User: The target is a bacterial DOD-type homing endonuclease domain-containing protein.

Target sequence: MAESADAHDSKSCEKSWEFKSPPGHHKKKRFTEWVVFLYMKPMSKDKNLQAYVIGLAIGDGNLSKFPRTTRLRITCDDKYPNLMHKICEALQKLFPTNKISLSHQPKHCTDVICYSNSWEDILGWSSTKGSKTKQCIRVPQWIKNDTEYTKQCLKGLFETDGSVYMDRTYLMANFTTALEGLAIDTMEMATLLGYKPNIQKNTRDDRTKYTVRISKRTQEFVDLIDLHKN

Starting minibinder: DLEEAYANVEKFLDDLAKAQTNKEKLAVLAYYIEKFKELAKTSSAKDEYNKIIDILTEIYNLLESGEYELVVEPQQ

Here is the predicted structure of the unmutated complex.
Amino acid sequence: MAESADAHDSKSCEKSWEFKSPPGHHKKKRFTEWVVFLYMKPMSKDKNLQAYVIGLAIGDGNLSKFPRTTRLRITCDDKYPNLMHKICEALQKLFPTNKISLSHQPKHCTDVICYSNSWEDILGWSSTKGSKTKQCIRVPQWIKNDTEYTKQCLKGLFETDGSVYMDRTYLMANFTTALEGLAIDTMEMATLLGYKPNIQKNTRDDRTKYTVRISKRTQEFVDLIDLHKN
Amino acid sequence: DLEEAYANVEKFLDDLAKAQTNKEKLAVLAYYIEKFKELAKTSSAKDEYNKIIDILTEIYNLLESGEYELVVEPQQ
């Protein structure tokens, strides 16, 4: 009637069981005979949460490879204690059984640390092939294909590498990156949400930075992506 | 009897297939684990019920961990 079975060619099957009727004794449901498989699949991660964490990691994240795992560090300025706690909560929700650690650093920063073998798959860049800049990292396409994932990813990007400030009487929301491709992604995402961002290129001392700026309907944009940098 | 045991397992599988969330699936598993324990006390199919109870308990414990989802898949 029921037996345990293992399936190794499934992407994520941990264990499986087979339930079957004997020949000629099956009470009709959908078949004269029935066979049903049960199997365990790793829990699908919350895609909105994953999009937010990807934005955080693109902004202030660093991957390091270890013999049996990969470490993500997200560096938080100590002047934003509520943001640090939100980052811890997001990581803990994404990995309910993993330890989330804090490492206080010189210069008023704290690293939020989470180990997982899944980080390269989640983030889409390598822990061993150089910096995010050298790898020319981009926002994953599946985020840009969905309005809600776009909002969550923009939240992560702006909470790490962004700022909200008054320029005279105008509220501004800026996102700054060394990666032109990432700036284009951020431009496209804000445009998809119905805003008119601009991009400014600045080169100083052999370093080029790209600033994506929202200066019209800025409070609406901040509210839409739920941006809280405090 | 044994025929009744197969009918009860089919009903369990139907109810499990209708459950959409892990919470709903855990509730179905808990219900049928207890039901099969009661049926095993008086059934001539006690050995079949006890095998199923062991399997359902293992499934329950894995699913309760929060790291997995249970997939119900009929085979052609």

Model: All structures and binding effects discussed here are computed predictions rather than measurements.

User: The first edit is Val71Ser, in the binder's strand, where valine rests on target Tyr39 and Lys41. Does the mutant gain or lose predicted affinity?

Model: It gains predicted affinity and becomes the current lead. Serine gives up that packing but keeps the backbone hydrogen bond to target Tyr39. The binder shifts, bringing its Leu13 against target Leu38, so the benefit may be indirect.

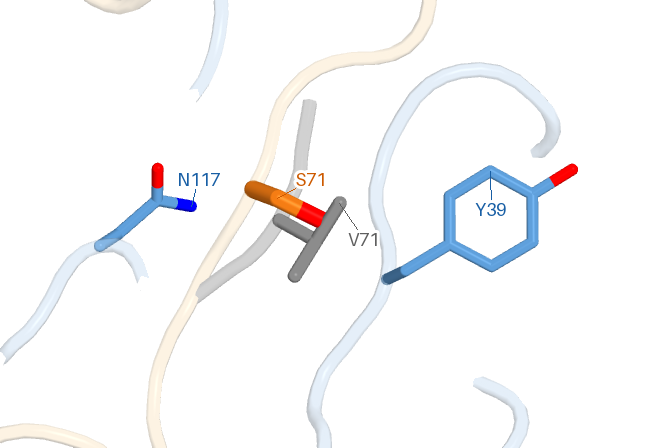
Val71Ser near target Tyr39 and Asn117, with the old side chain gray, the new one orange and target residues blue. Throughout, dashed lines are the polar contacts of just the one model drawn; the text goes by what most predictions agree on, which may be fewer bonds.

User: Binder Glu48, Ile59 and Pro74 touch target Phe31, Trp17 and Arg68, respectively. How does Glu48Ile+Ile59Asp+Pro74Trp change binding?

Model: It severely erodes predicted binding, leaving no reliable pose. Placing a charge against target Trp17 could be costly, though the edits cannot be separated.

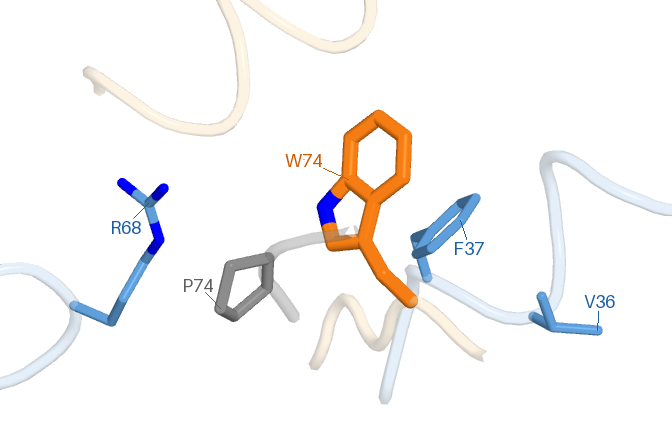
Pro74Trp overlaid on the earlier pose, near target Val36, Phe37 and Arg68.

User: Binder Val9 touches target Trp34, Ile59 touches target Trp17, and Glu69 hydrogen-bonds to target Asn98, Ser116, Asn117 and Ser118. Is Val9Leu+Ile59Tyr+Glu69Trp likely to reinforce the interaction?

Model: No, it is predicted to undermine it badly, and no convincing complex forms. Tryptophan probably cannot reproduce glutamate's network of hydrogen bonds.

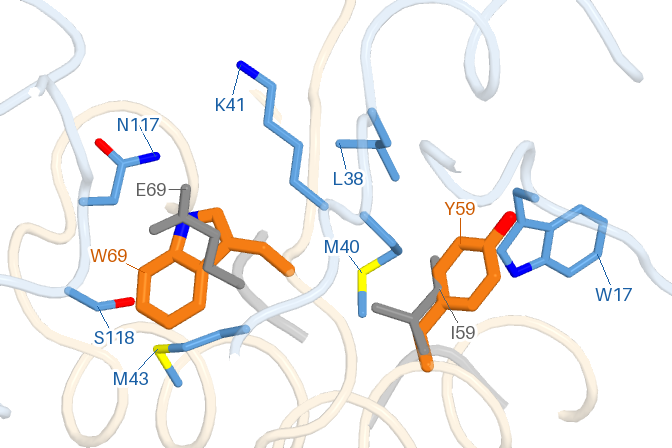
Glu69Trp and Ile59Tyr overlaid on the earlier pose, near target Trp17, Met40, Lys41 and Ser118.

User: Ala17, in the binder's first helix, just grazes target Arg68. Does Ala17Lys gain or lose affinity?

Model: It loses a great deal of predicted affinity. Lysine finds no stable partner, and binder Glu69 loses its bond to the backbone of target Ser118. Crowding or repulsion near target Arg68 may be responsible.

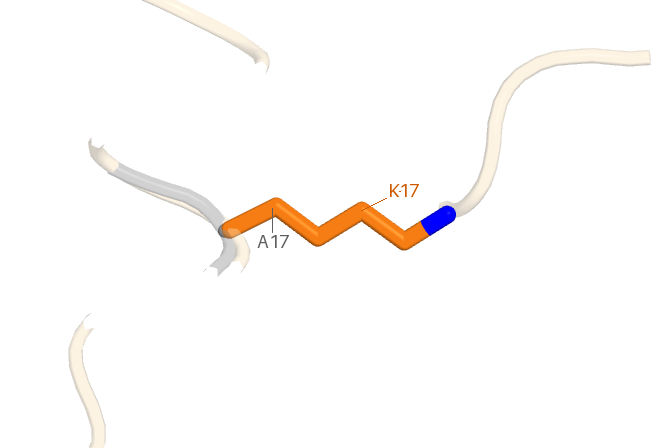
Ala17Lys, with no target residue close enough to draw.

User: Binder Glu10 has no steady contact, Gln20 touches target Lys65, and Ser71 pairs with the backbone of target Tyr39. How does Glu10Asp+Gln20His+Ser71Val change binding?

Model: It boosts predicted binding, making this the current lead. In a shifted pose, Asp10 meets target Trp34, His20 stays against target Lys65, and the restored Val71 touches target Lys41. No single edit earns the credit, but serine at 71 appears dispensable.

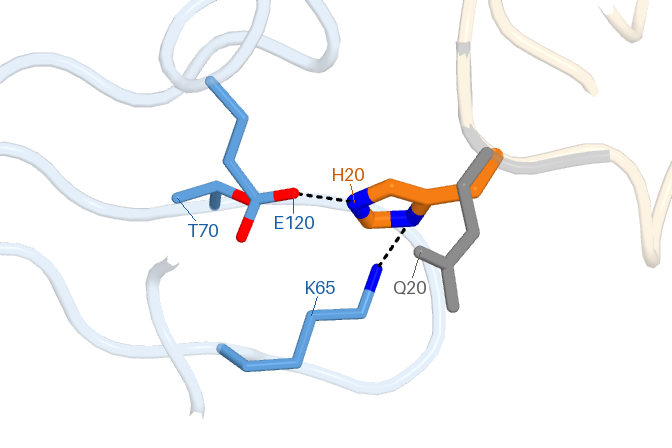
Gln20His beside target Lys65, Thr70 and Glu120.

User: Binder Asp10 and His20 make those contacts, while Ala45 has no steady partner. Is Asp10Glu+His20Arg+Ala45Ser likely to reinforce the interaction?

Model: No, it is expected to undermine it. The pose moves, and neither Glu10 nor Ser45 holds a contact. Arg20 forms a salt bridge with target Glu120 but sits near the positive target Lys65. That repulsion and the lost packing at binder position 10 may outweigh the bridge.

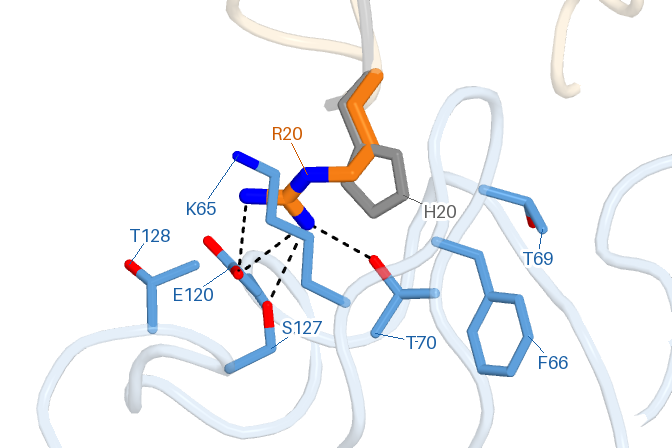
His20Arg among target Lys65, Thr70, Glu120 and Ser127.

User: Binder Ile52 brushes target Ala2, Glu69 holds its polar network, and Gln75 lies on target Val35 and Phe37. Does Ile52Val+Glu69Leu+Gln75Phe gain or lose affinity?

Model: Predicted affinity drops steeply. Val52 touches target Met1, and Phe75 keeps target Val35. Leu69 retains the backbone pairing and packs against target Phe95, but its side chain cannot hydrogen-bond, which is the likeliest cost.

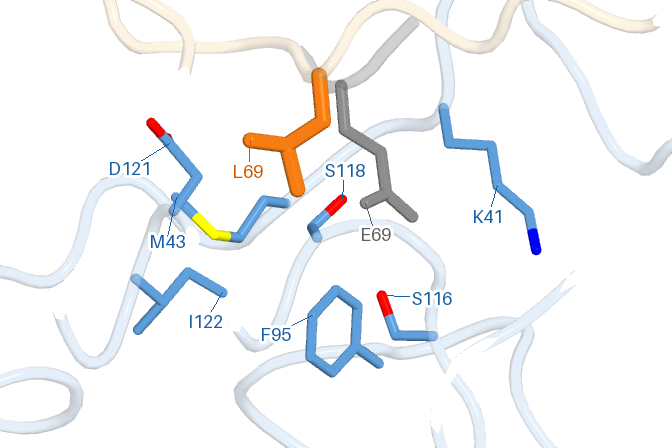
Glu69Leu among target Lys41, Met43, Phe95 and Ser118.

User: Binder Leu16, Glu48 and Pro74 contact target Leu38, Met1 and Arg68, respectively. How does Leu16Tyr+Glu48Trp+Pro74Lys change binding?

Model: It leaves predicted binding about as is, so the current lead stays. Tyr16 disengages, Trp48 keeps target Met1, and Lys74 reaches target Trp34 and Val36 while sitting near the like-charged Arg68. Gains and losses plausibly cancel.

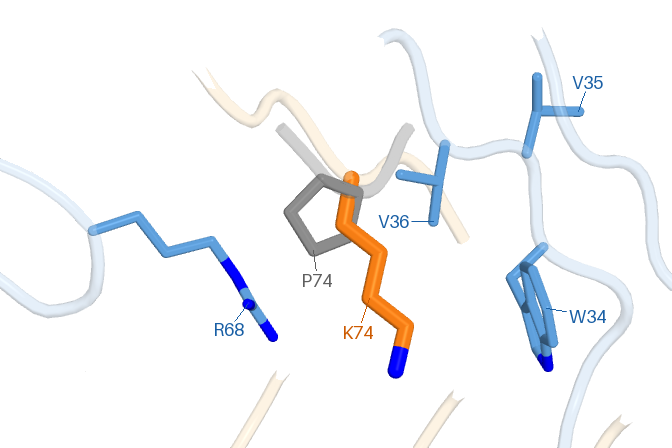
Pro74Lys beside target Trp34, Val36 and Arg68.

User: Binder Asp10 touches target Trp34, Lys25 skims target Asn117, and Glu69 makes its hydrogen bonds. Is Asp10Ile+Lys25Gly+Glu69Asp likely to reinforce the interaction?

Model: No, the prediction is far worse, with no dependable placement. Aspartate keeps the charge at 69 but may be too short for the network, and glycine could also loosen the binder's second helix.

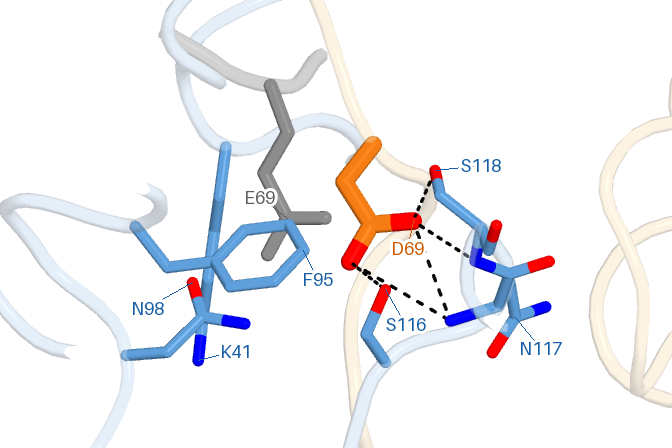
Glu69Asp near target Asn98, Ser116, Asn117 and Ser118.

User: Binder His20 meets target Lys65, Leu62 nestles against target Lys15, Trp17 and Met40, and Glu67 touches target Lys45. Does His20Lys+Leu62Lys+Glu67Lys gain or lose affinity?

Model: It loses predicted affinity heavily, and its pose is uncertain. Each edit puts a lysine where a target lysine was nearby, suggesting repulsion on top of lost hydrophobic packing.

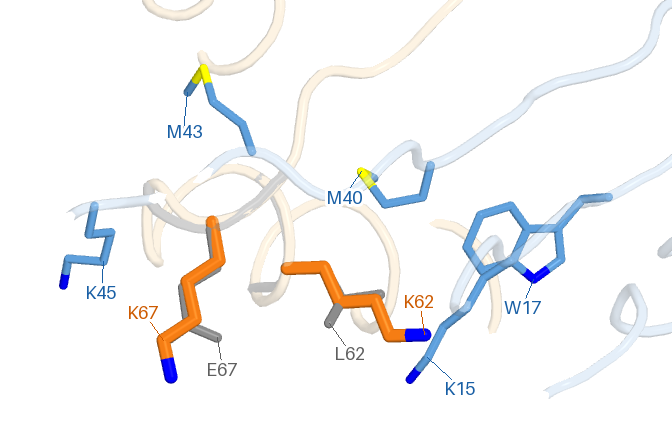
Glu67Lys and Leu62Lys overlaid on the earlier pose, near target Lys15, Trp17, Met40 and Lys45.

User: Binder Glu3 touches target His25, Thr21 grazes target Asp121, and Ile59 sits on target Trp17 and Met40. How does Glu3Ser+Thr21His+Ile59Tyr change binding?

Model: It erodes predicted binding. Ser3 loses contact, although His21 hydrogen-bonds to target Asp121 and Tyr59 to the backbone of target Leu38. The bulkier tyrosine leaves target Trp17 and may drive the accompanying shift, which pulls binder Tyr6 off target Met1 and Pro22.

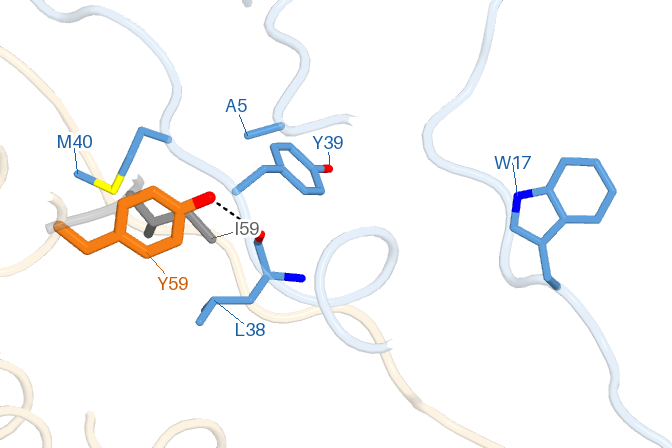
Ile59Tyr beside target Trp17, Leu38 and Met40.

User: Binder Glu3 touches target His25, Glu48 touches target Met1, and Gln75 pairs with the backbone of target Val35. Is Glu3Met+Glu48Ser+Gln75Arg likely to reinforce the interaction?

Model: Yes, it is predicted to, and this becomes the current lead. Met3 settles on target Pro22, Ser48 has no steady partner, and Arg75 moves to target Val36 while binder Gln76 takes over the backbone pairing. Better packing at both ends of the binder may explain the combined gain.

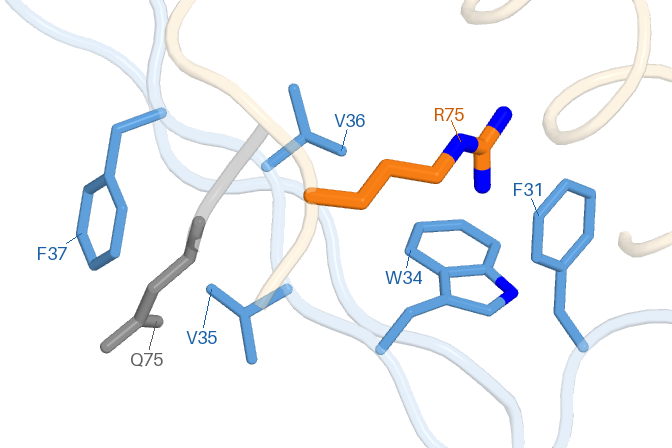
Gln75Arg near target Trp34, Val35, Val36 and Phe37.

User: Binder Met3 touches target Pro22, Asp10 touches target Trp34, and Tyr68 covers target Met40, Lys41 and Pro42. Does Met3Leu+Asp10Ile+Tyr68Arg gain or lose affinity?

Model: It loses predicted affinity. Ile10 keeps target Trp34, but Leu3 and Arg68 each let go of a target proline, so reduced nonpolar packing is a plausible cause.

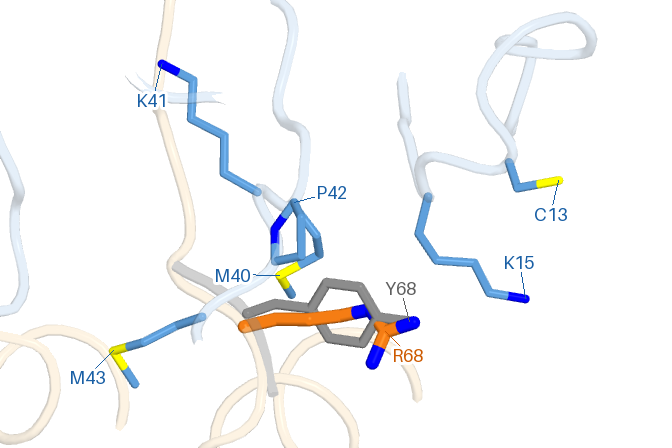
Tyr68Arg beside target Met40, Lys41 and Pro42.

User: Binder Asn22 hydrogen-bonds to target Ser118 and Asp121, Leu56 meets target Phe19, and Leu63 brushes target Met40. How does Asn22Glu+Leu56Phe+Leu63Phe change binding?

Model: It sharply erodes modelled binding. Glu22 trades those bonds for a salt bridge with target Lys41, Phe56 adds target Val36, and Phe63 only skims target Leu38. The pose shifts, perhaps through the lost bonds or the added bulk.

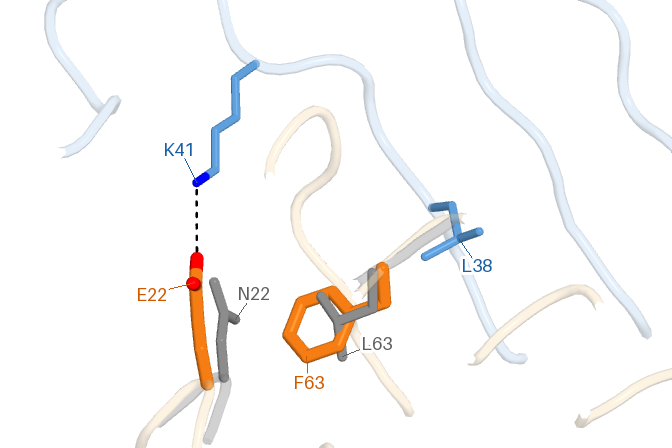
Asn22Glu and Leu63Phe with target Leu38 and Lys41.

User: Ala7, in the binder's first helix, has no lasting target contact. Is Ala7Asp likely to reinforce the interaction?

Model: No, it is predicted to leave it much as is, and the edit is not kept. Aspartate also finds no partner, which probably explains the tolerance.

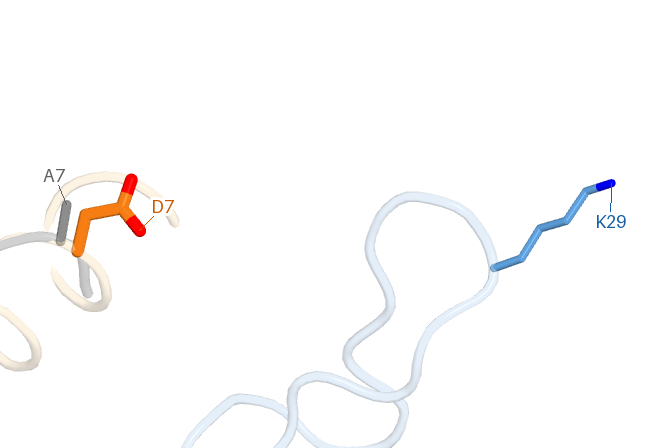
Ala7Asp with target Lys29.

User: Binder Leu13 packs against target Phe19, Trp34 and Val36, Asn22 bonds to target Ser118 and Asp121, and Glu67 touches target Lys45. Does Leu13Phe+Asn22Arg+Glu67Asp gain or lose affinity?

Model: It loses computed affinity. Phe13 adds target Leu38 and Asp67 forms a salt bridge with target Lys45, but Arg22 forfeits the hydrogen bonds. Binder Val9, Phe12 and Leu56 also leave target Phe19, and either loss could matter.

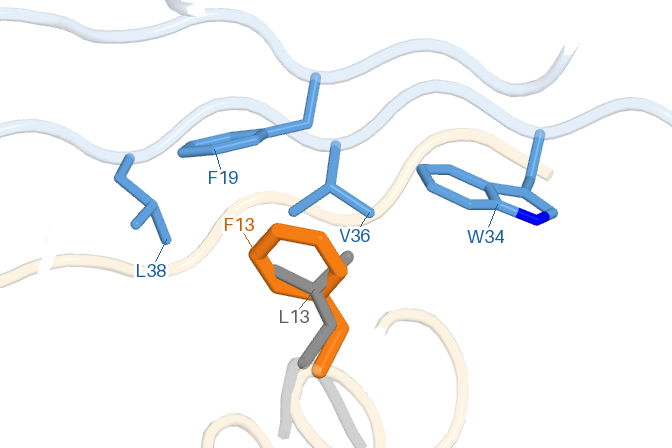
Leu13Phe among target Phe19, Trp34, Val36 and Leu38.

User: Lys51, in the binder's third helix, scarcely reaches target Glu3. How does Lys51Ile change binding?

Model: Predicted binding stays about the same, and the current lead stands. Isoleucine only brushes target Ala2, suggesting a peripheral position.

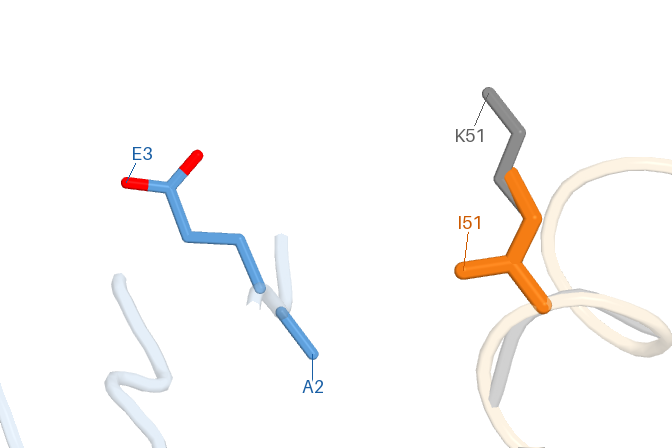
Lys51Ile near target Ala2 and Glu3.

User: Which design ranks best overall, and what does this target want from a binder?

Model: The best carries Glu3Met+Glu10Asp+Gln20His+Glu48Ser+Gln75Arg relative to the start. It is predicted to bind far better, with a confidently modelled interface.

Final sequence: DLMEAYANVDKFLDDLAKAHTNKEKLAVLAYYIEKFKELAKTSSAKDSYNKIIDILTEIYNLLESGEYELVVEPRQ

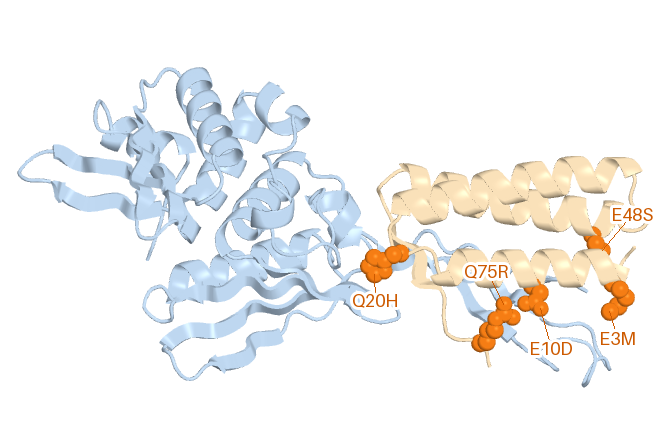
The final complex, with the target pale blue, the binder pale orange and side chains that differ from the start as orange spheres.

The predictions favor a binder strand and flanking loops, residues 67 to 76, that pair with the target backbone from Val35 to Met43. Along it, they prefer an aromatic Tyr68 over target Pro42, and Glu69 reaching target Asn98 and Ser116 to Ser118. Binder Asn22 adds hydrogen bonds nearby. Every mutant replacing Glu69 or Asn22 fares worse, though always alongside other edits.

On the binder's helices, they favor aliphatic Leu13, Leu56, Ile59 and Leu62 against the hydrophobic surface formed by target Trp17, Phe19, Trp34, Val36 and Met40. Binder Met3, Asp10, His20, Ser48 and Arg75 have support only in combination, while positions 7 and 51 tolerate the edits tried.

The predictions argue against lysine at binder position 17 and, less directly, against aspartate or tyrosine at 59, positive charges facing target Lys15, Lys45 or Lys65, and giving up the hydrogen bonds of binder Asn22 and Glu69.